Leucine-responsive regulatory protein, a transcriptional regulator, posed a problem of mixed chemistry. Its site set exposed hydrocarbon side chains among histidines, acidic groups and the backbone of a strand. A binder had to cover nonpolar surface while making up for any water it stripped from the polar groups nearby.

Target sequence: MSKRSDLIADHRTPESDSLAEVDLAILRELSADARISNRELAERVGIAPSTCSGRVSALRRRGVIRGFHADIDLEALGLHVFGMISVRMTPVGRASMAAVIDRLLAAPETLEVFQVSGERDLLVHIATTHPLGLHAFIDEHLADQAIAHTQTSLVFGHHRG

Starting minibinder, 80 residues: SLEEKEEMAFAVLDQAYSQFEKGTKGMPKKQREKAQEQVNKQLTKMIRAFKENLDKDISVTQSIYFDGDDFKVDIKVTVN

In silico complex, binder last:
Amino acid sequence: MSKRSDLIADHRTPESDSLAEVDLAILRELSADARISNRELAERVGIAPSTCSGRVSALRRRGVIRGFHADIDLEALGLHVFGMISVRMTPVGRASMAAVIDRLLAAPETLEVFQVSGERDLLVHIATTHPLGLHAFIDEHLADQAIAHTQTSLVFGHHRG
Amino acid sequence: SLEEKEEMAFAVLDQAYSQFEKGTKGMPKKQREKAQEQVNKQLTKMIRAFKENLDKDISVTQSIYFDGDDFKVDIKVTVN
């Protein structure tokens, strides 16, 4: 059984020289508990607290740590309907892929967009308050000349490792 | 399979949406909002029934009609 923190812990590559071993240990601890105090983090990875703080700041500046966020139960906020929309682009749409992705991410319903290989170009993960809102999203954002076809599945569960 | 149930539920939603848009075109705002609320209630009930019975054999029927001037969707989920 592998979790994201376990994958970080087990990762070893002789070609990876962008991160020190201590940085990987820091990332491992933060992945498991982002609210760990700097003092406790430093103790666990075996470095001075000032060094630990500096390394965390550097990891953030380099974009290795993209941010710290709450993991929020969206259903508690009244978002009860989740959809995964597989999108095939037209050739015109593919030529302006970045603009299409930006437009989709600007919509409040959009949780994330994956650019994928294969028969489809994008997977769009959305949350809405009501079932008809799912199609309203499709009509508002995916019914234009950039989009050749959509196929949508209702998402009944989201399970994270 | 879970994928089959997800696709079945969306197919019902897709048909309900298409018929709602067609059937309520040109309705006064208040009348359309009433119809929308009824349809969303039925679809929410269907989605809940699917979520609660994912490990079972499920069938669904949908009736789309006008009750007087009121557009309506009735959905029945049957656990087999």

The binder faced the site with two helices. Each mutant was made from the current lead, initially the starting design, and compared with it. Every structure and outcome here was predicted, and none rested on a measurement.

## Position 40

Changing binder asparagine 40 to methionine made the design far less likely to bind, by the model. From the second helix, Asn40 had rested against target His130, Pro131 and Leu132 and hydrogen-bonded to the Leu132 backbone. The mutant could not be placed reliably, but methionine lacks an amide, so loss of that bond was a plausible cause.

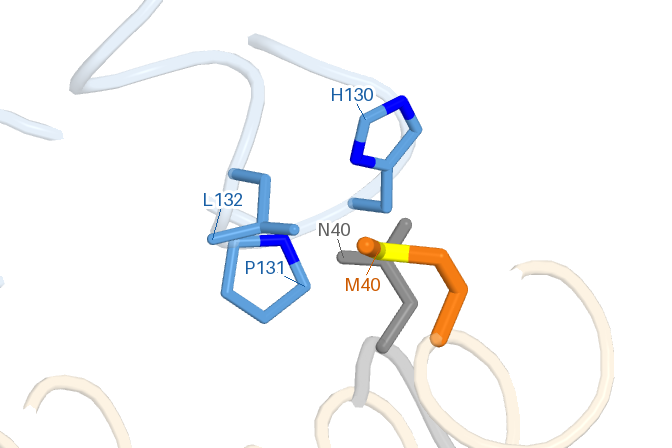
Asparagine 40 to methionine, with the old side chain gray, the new one orange, and target His130, Pro131 and Leu132 blue. These views use one predicted model apiece and draw its polar contacts as dashes; the description keeps to bonds found in a majority of the models.

## Position 13

The edit of leucine 13 to valine lowered the predicted likelihood of binding. Leu13, in the first helix, had reached target Pro131, His135 and Leu154. No dependable complex emerged for the mutant; valine may have been too short, and it also suits helices less well.

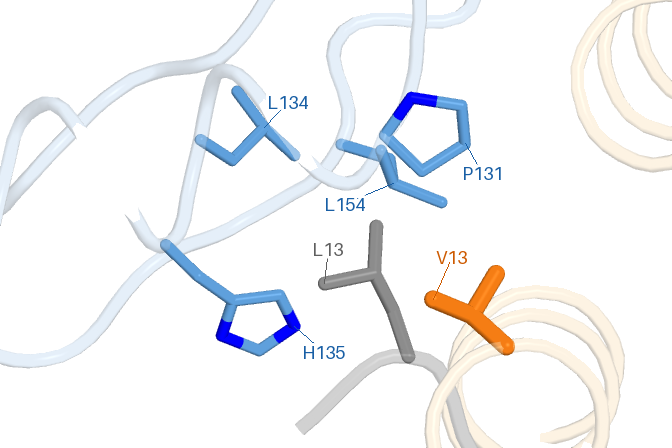
Leucine 13 to valine, beside target Pro131, Leu134, His135 and Leu154.

## Position 17

With tyrosine 17 changed to glutamine, modelled binding became much less likely. This first-helix tyrosine had lain against target Leu132 and His135 while hydrogen-bonding to Asp139. The mutant's placement was uncertain, but since glutamine can also form hydrogen bonds, the ring's surface and reach probably mattered.

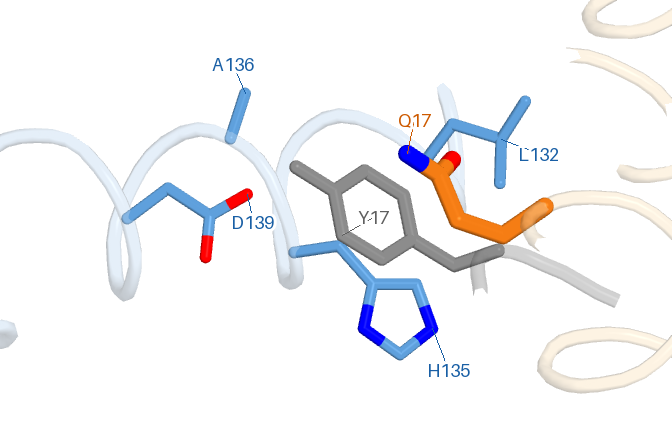
Tyrosine 17 to glutamine, with target Leu132, His135 and Asp139.

## Position 6

Converting glutamate 6 to asparagine gave a mutant that the model judged more likely to bind, and it became the current lead. Glu6, early in the first helix, had leaned on target Leu154 and Phe156. Asn6 instead touched Ser153 and hydrogen-bonded to the backbone of Thr152 and Leu154. An amide both donates and accepts hydrogen bonds, which probably suited the strand better than a carboxylate that only accepts. Among other shifts, binder Phe20 gained contact with target Leu132.

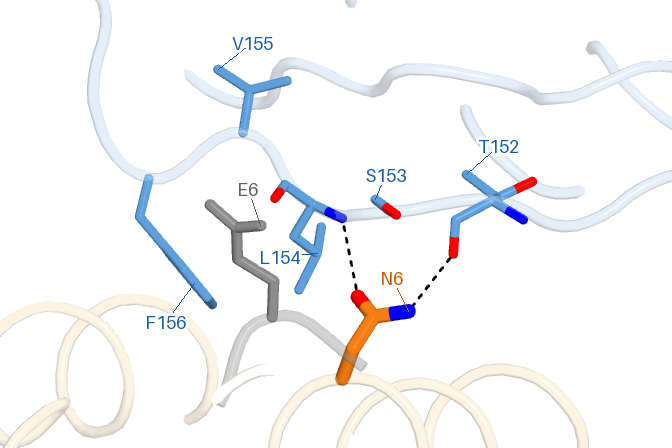
Glutamate 6 to asparagine, along target Thr152 through Phe156.

## Positions 10 and 36

Phenylalanine 10 to methionine, together with glutamine 36 to lysine, raised the computed likelihood of binding, and both edits were carried forward. In the first helix, Met10 kept the ring's contacts with target Thr152 and Leu154 but gave up Leu134 and Ser153. Position 36, in the second helix, only grazed target Leu132 before and after. Binder Leu2 and Leu13 also gained contact with target Phe156 and His135, respectively. Flexible methionine may have let the helix settle, but neither edit could be credited alone.

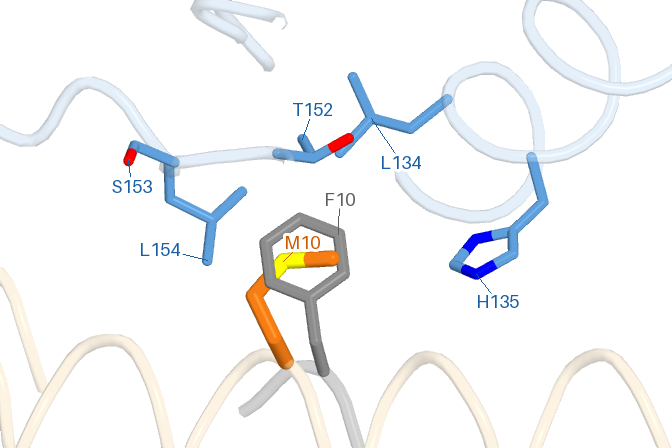
Phenylalanine 10 to methionine, near target Leu134, Thr152, Ser153 and Leu154.

## Position 43

By the model, changing leucine 43 to arginine left the design far less likely to bind. Leu43, in the second helix, had covered target Pro131 and Leu132. The mutant had no trustworthy bound arrangement, though burying a charge against those nonpolar side chains would be expected to cost dearly.

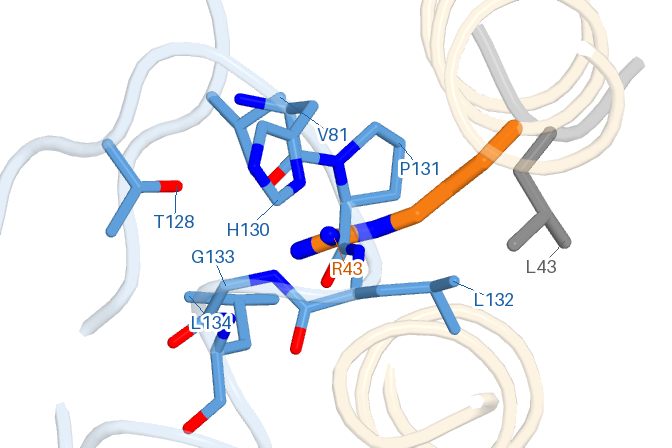
Leucine 43 to arginine, laid onto the earlier design's pose near target Pro131 and Leu132.

## Position 51

A mutant taking lysine 51 to tryptophan was predicted to be less likely to bind. Late in the second helix, Lys51 had formed a salt bridge with target Glu75 and touched Phe156. Tryptophan kept Phe156 and added Gly157, which apparently did not make up for the missing charge pair or the added bulk.

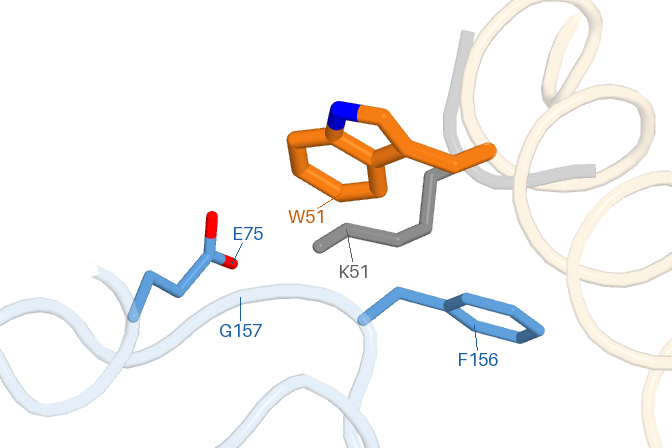
Lysine 51 to tryptophan, with target Glu75, Phe156 and Gly157.

## Position 13 again

Binding became far less likely in the model when leucine 13 was changed to glutamate. In the current lead, Leu13 met target Pro131, Leu134 and His135; glutamate lost Leu134 and kept the others. It probably paid to shed water in this largely nonpolar spot. Together with the valine result, this suggested a need for both reach and hydrophobicity.

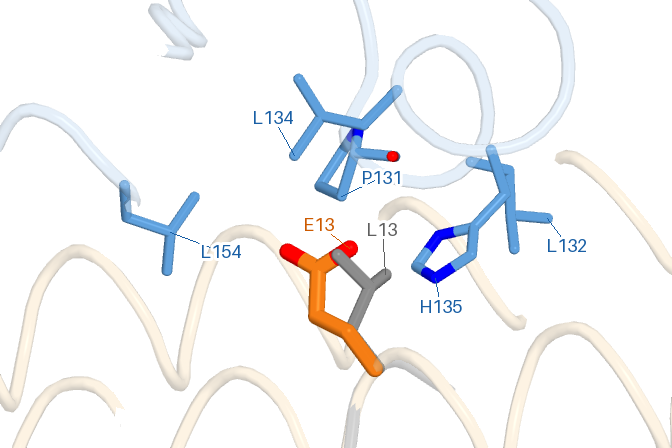
Leucine 13 to glutamate, among target Pro131, Leu134 and His135.

## Position 43 again

Leucine 43 to tyrosine sharply reduced the predicted likelihood of binding. Tyrosine retained target Pro131 but lost Leu132. Binder Leu13 traded target Pro131 and His135 for Leu154, while binder Ile47 picked up Val81. The larger ring seemed to disturb its neighbours' fit, implying that size mattered here as well as charge.

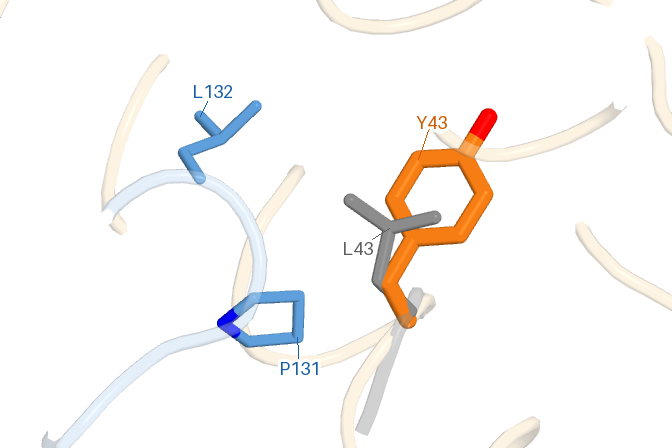
Leucine 43 to tyrosine, beside target Pro131 and Leu132.

## Position 44

Changing threonine 44 to leucine made binding more likely, by the model, and this mutant took over as the current lead. Thr44, in the second helix, had only brushed target Pro131, whereas leucine settled against both Pro131 and His80. Binder Arg48 gained a hydrogen bond to His80, and binder Met10 and Ile47 reached target Leu134 and Val81, respectively. A longer, helix-favoring hydrocarbon plausibly widened the buried patch.

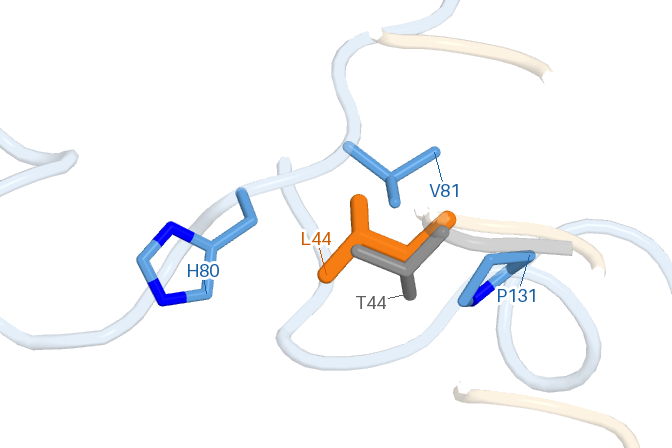
Threonine 44 to leucine, with target His80, Val81 and Pro131.

## Position 51 again

Repeated on the new lead, lysine 51 to tryptophan made predicted binding much less likely. Both residues touched target Phe156, and here lysine had no steady salt bridge to lose. Binder Ile47 gained Phe156, but binder Arg48 lost its bond to target His80 and Met10 left target Leu134. Poor accommodation of the bulky ring therefore fitted both tryptophan mutants better than a lost salt bridge alone.

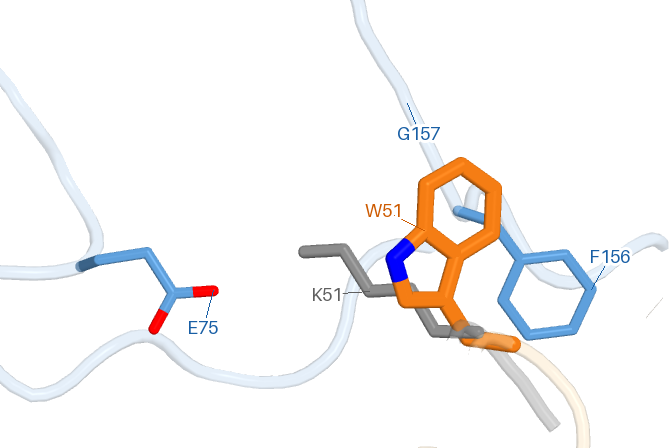
Lysine 51 to tryptophan, near target Glu75, Phe156 and Gly157.

## Position 10

Methionine 10 to threonine left the modelled likelihood of binding about the same, and the lead was retained. Threonine held target Leu154 but not Leu134 or Thr152, and binder Asn6 lost its bond to the Thr152 backbone while gaining contact with Phe156. A modest side chain against Leu154 appeared sufficient.

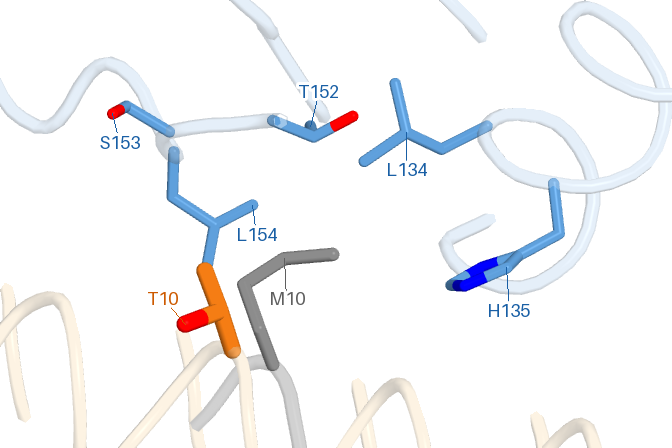
Methionine 10 to threonine, with target Leu134, Thr152 and Leu154.

## Position 50

After phenylalanine 50 was changed to valine, the model found the design about as likely to bind, so the edit was not kept. Either second-helix residue reached target Phe156, suggesting that an aromatic partner was unnecessary. Binder Asn6 again lost its bond to target Thr152 without evident cost.

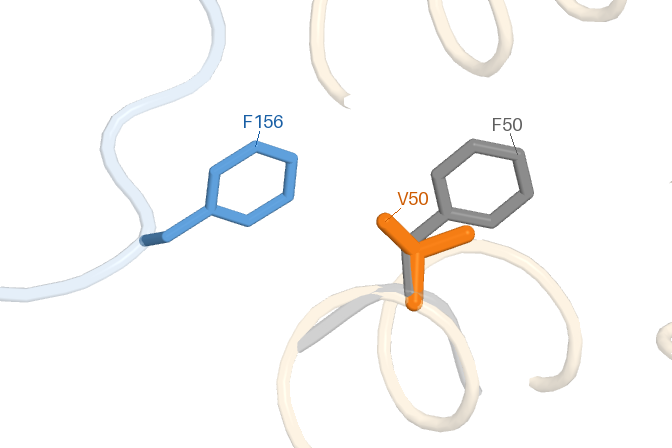
Phenylalanine 50 to valine, beside target Phe156.

## Position 10 again

Editing methionine 10 to alanine produced a mutant computed to be less likely to bind. Alanine lost target Leu134 and scarcely reached Thr152 and Leu154, although binder Asn6 and Leu13 gained contacts nearby. The Asn6 bond to Thr152 also went, but that loss had been tolerated before, so poorer cover of Leu154 was the likelier cause.

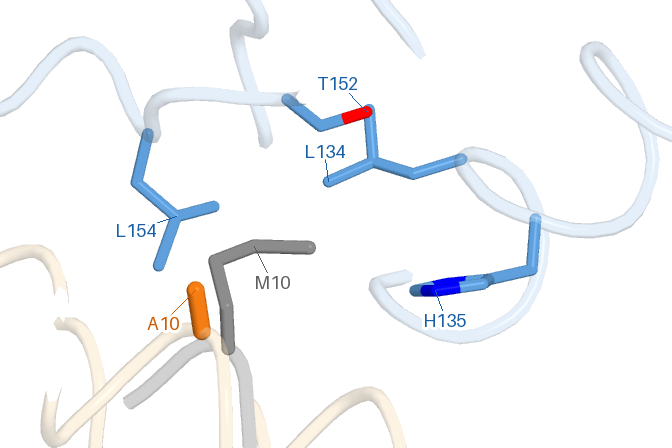
Methionine 10 to alanine, near target Leu134, Thr152 and Leu154.

## Positions 36 and 43

Lysine 36 to alanine, combined with leucine 43 to lysine, made the design far less likely to bind in the model. Lys36 had only skimmed target Leu132, while Leu43 had sat against Pro131 and Leu132. The mutant's position remained unresolved. Charge at position 43 was the stronger suspect, given the arginine result, but the edits were not separated.

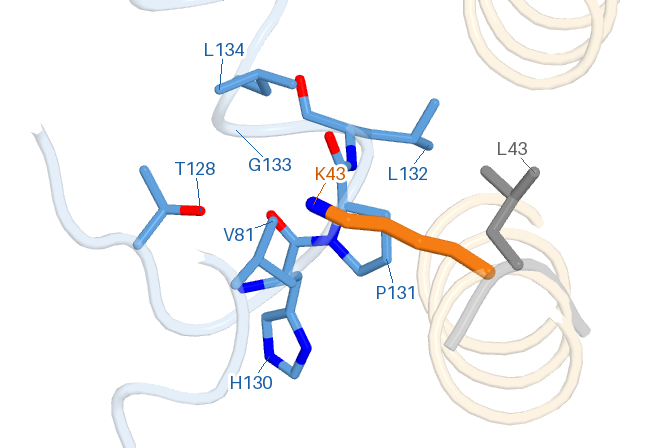
Leucine 43 to lysine, laid onto the earlier design's pose near target Pro131 and Leu132.

## Position 21

Switching glutamate 21 to lysine made little difference to the predicted likelihood of binding, and the lead stood. Glu21, in the first helix, had no lasting target contact, whereas lysine formed a salt bridge with target Asp139. Competition from water may have offset the value of that pair.

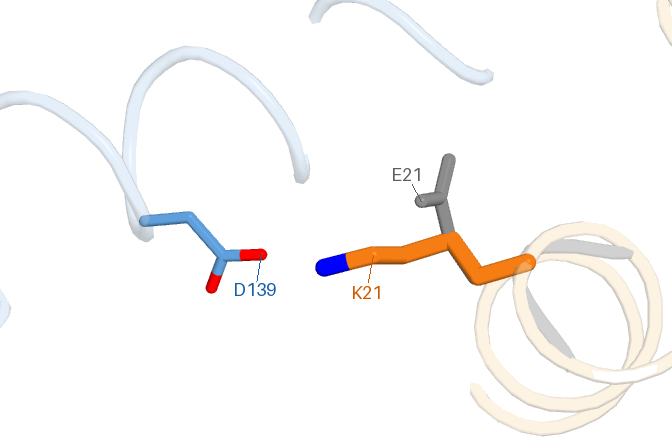
Glutamate 21 to lysine, with target Asp139.

## Positions 39 and 51

A mutant pairing valine 39 to alanine with lysine 51 to arginine was, by the model, about as likely to bind as the current lead, and was not adopted. In the second helix, alanine gave up most of valine's contact with target Leu132. Arginine kept target Phe156 and formed a salt bridge with Glu75. Both effects may have been small, or they may have cancelled.

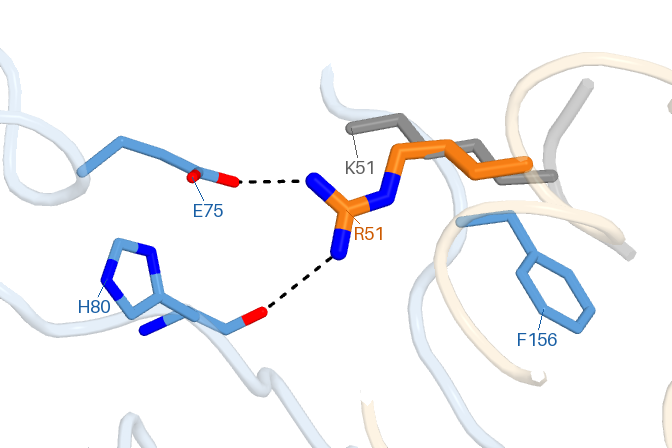
Lysine 51 to arginine, among target Glu75, His80 and Phe156.

## Position 6 again

The model rated binding less likely when asparagine 6 was changed to leucine. Leucine touched target Phe156 but surrendered Ser153 and the backbone bonds to Thr152 and Leu154. Other contacts shifted too, with binder Ala9 replacing Leu2 against Phe156. Like glutamate, leucine has no side-chain donor, which supported the inference that the strand favored an amide.

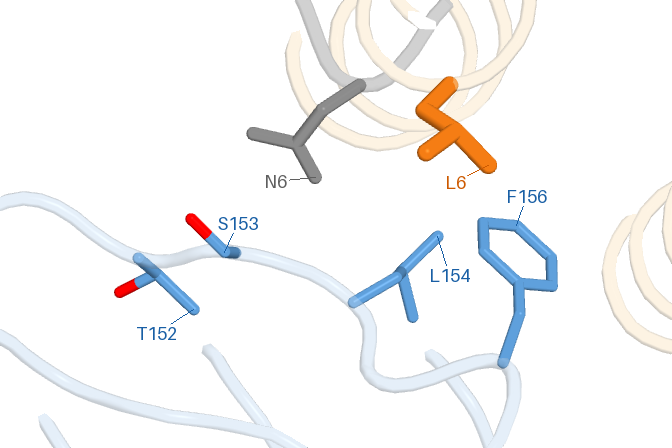
Asparagine 6 to leucine, beside target Thr152, Ser153, Leu154 and Phe156.

## The resulting design

The best design carried glutamate 6 to asparagine, phenylalanine 10 to methionine, glutamine 36 to lysine and threonine 44 to leucine. By the model it was far more likely to bind than the start, and its interface was predicted with confidence.

Final sequence: SLEEKNEMAMAVLDQAYSQFEKGTKGMPKKQREKAKEQVNKQLLKMIRAFKENLDKDISVTQSIYFDGDDFKVDIKVTVN

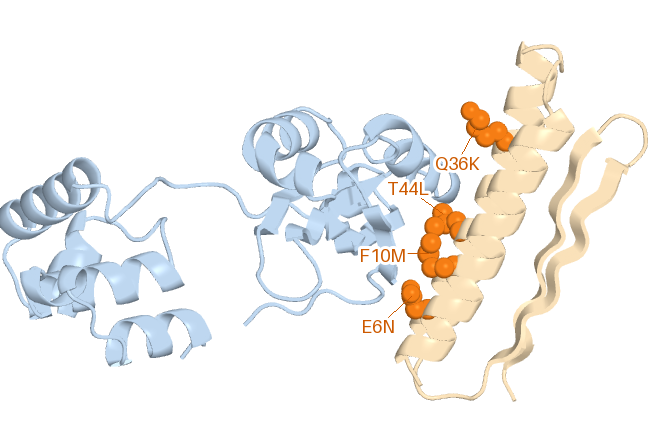
The whole final complex, with the target pale blue, the binder pale orange and side chains that differ from the start as orange spheres.

The predictions favored a closely fitted hydrocarbon core around target Pro131, supplied by binder leucines at 13, 43 and 44. Around it they favored precisely placed polar groups: Asn6 against the target strand, Asn40 against the backbone of target Leu132, and Tyr17 spanning target Leu132, His135 and Asp139. Binder position 10 needed enough side chain to cover target Leu154, for which methionine or threonine served.

Near target Phe156 there was more latitude, with valine tolerated at binder position 50 and arginine, within a paired edit, at 51. Added salt bridges brought no evident gain. The predictions argued against charge at 13 or 43, bulky rings at 43 or 51, shortening to valine at 13 or alanine at 10, losing the ring at 17, and replacing the amides at 6 and 40 with nonpolar side chains.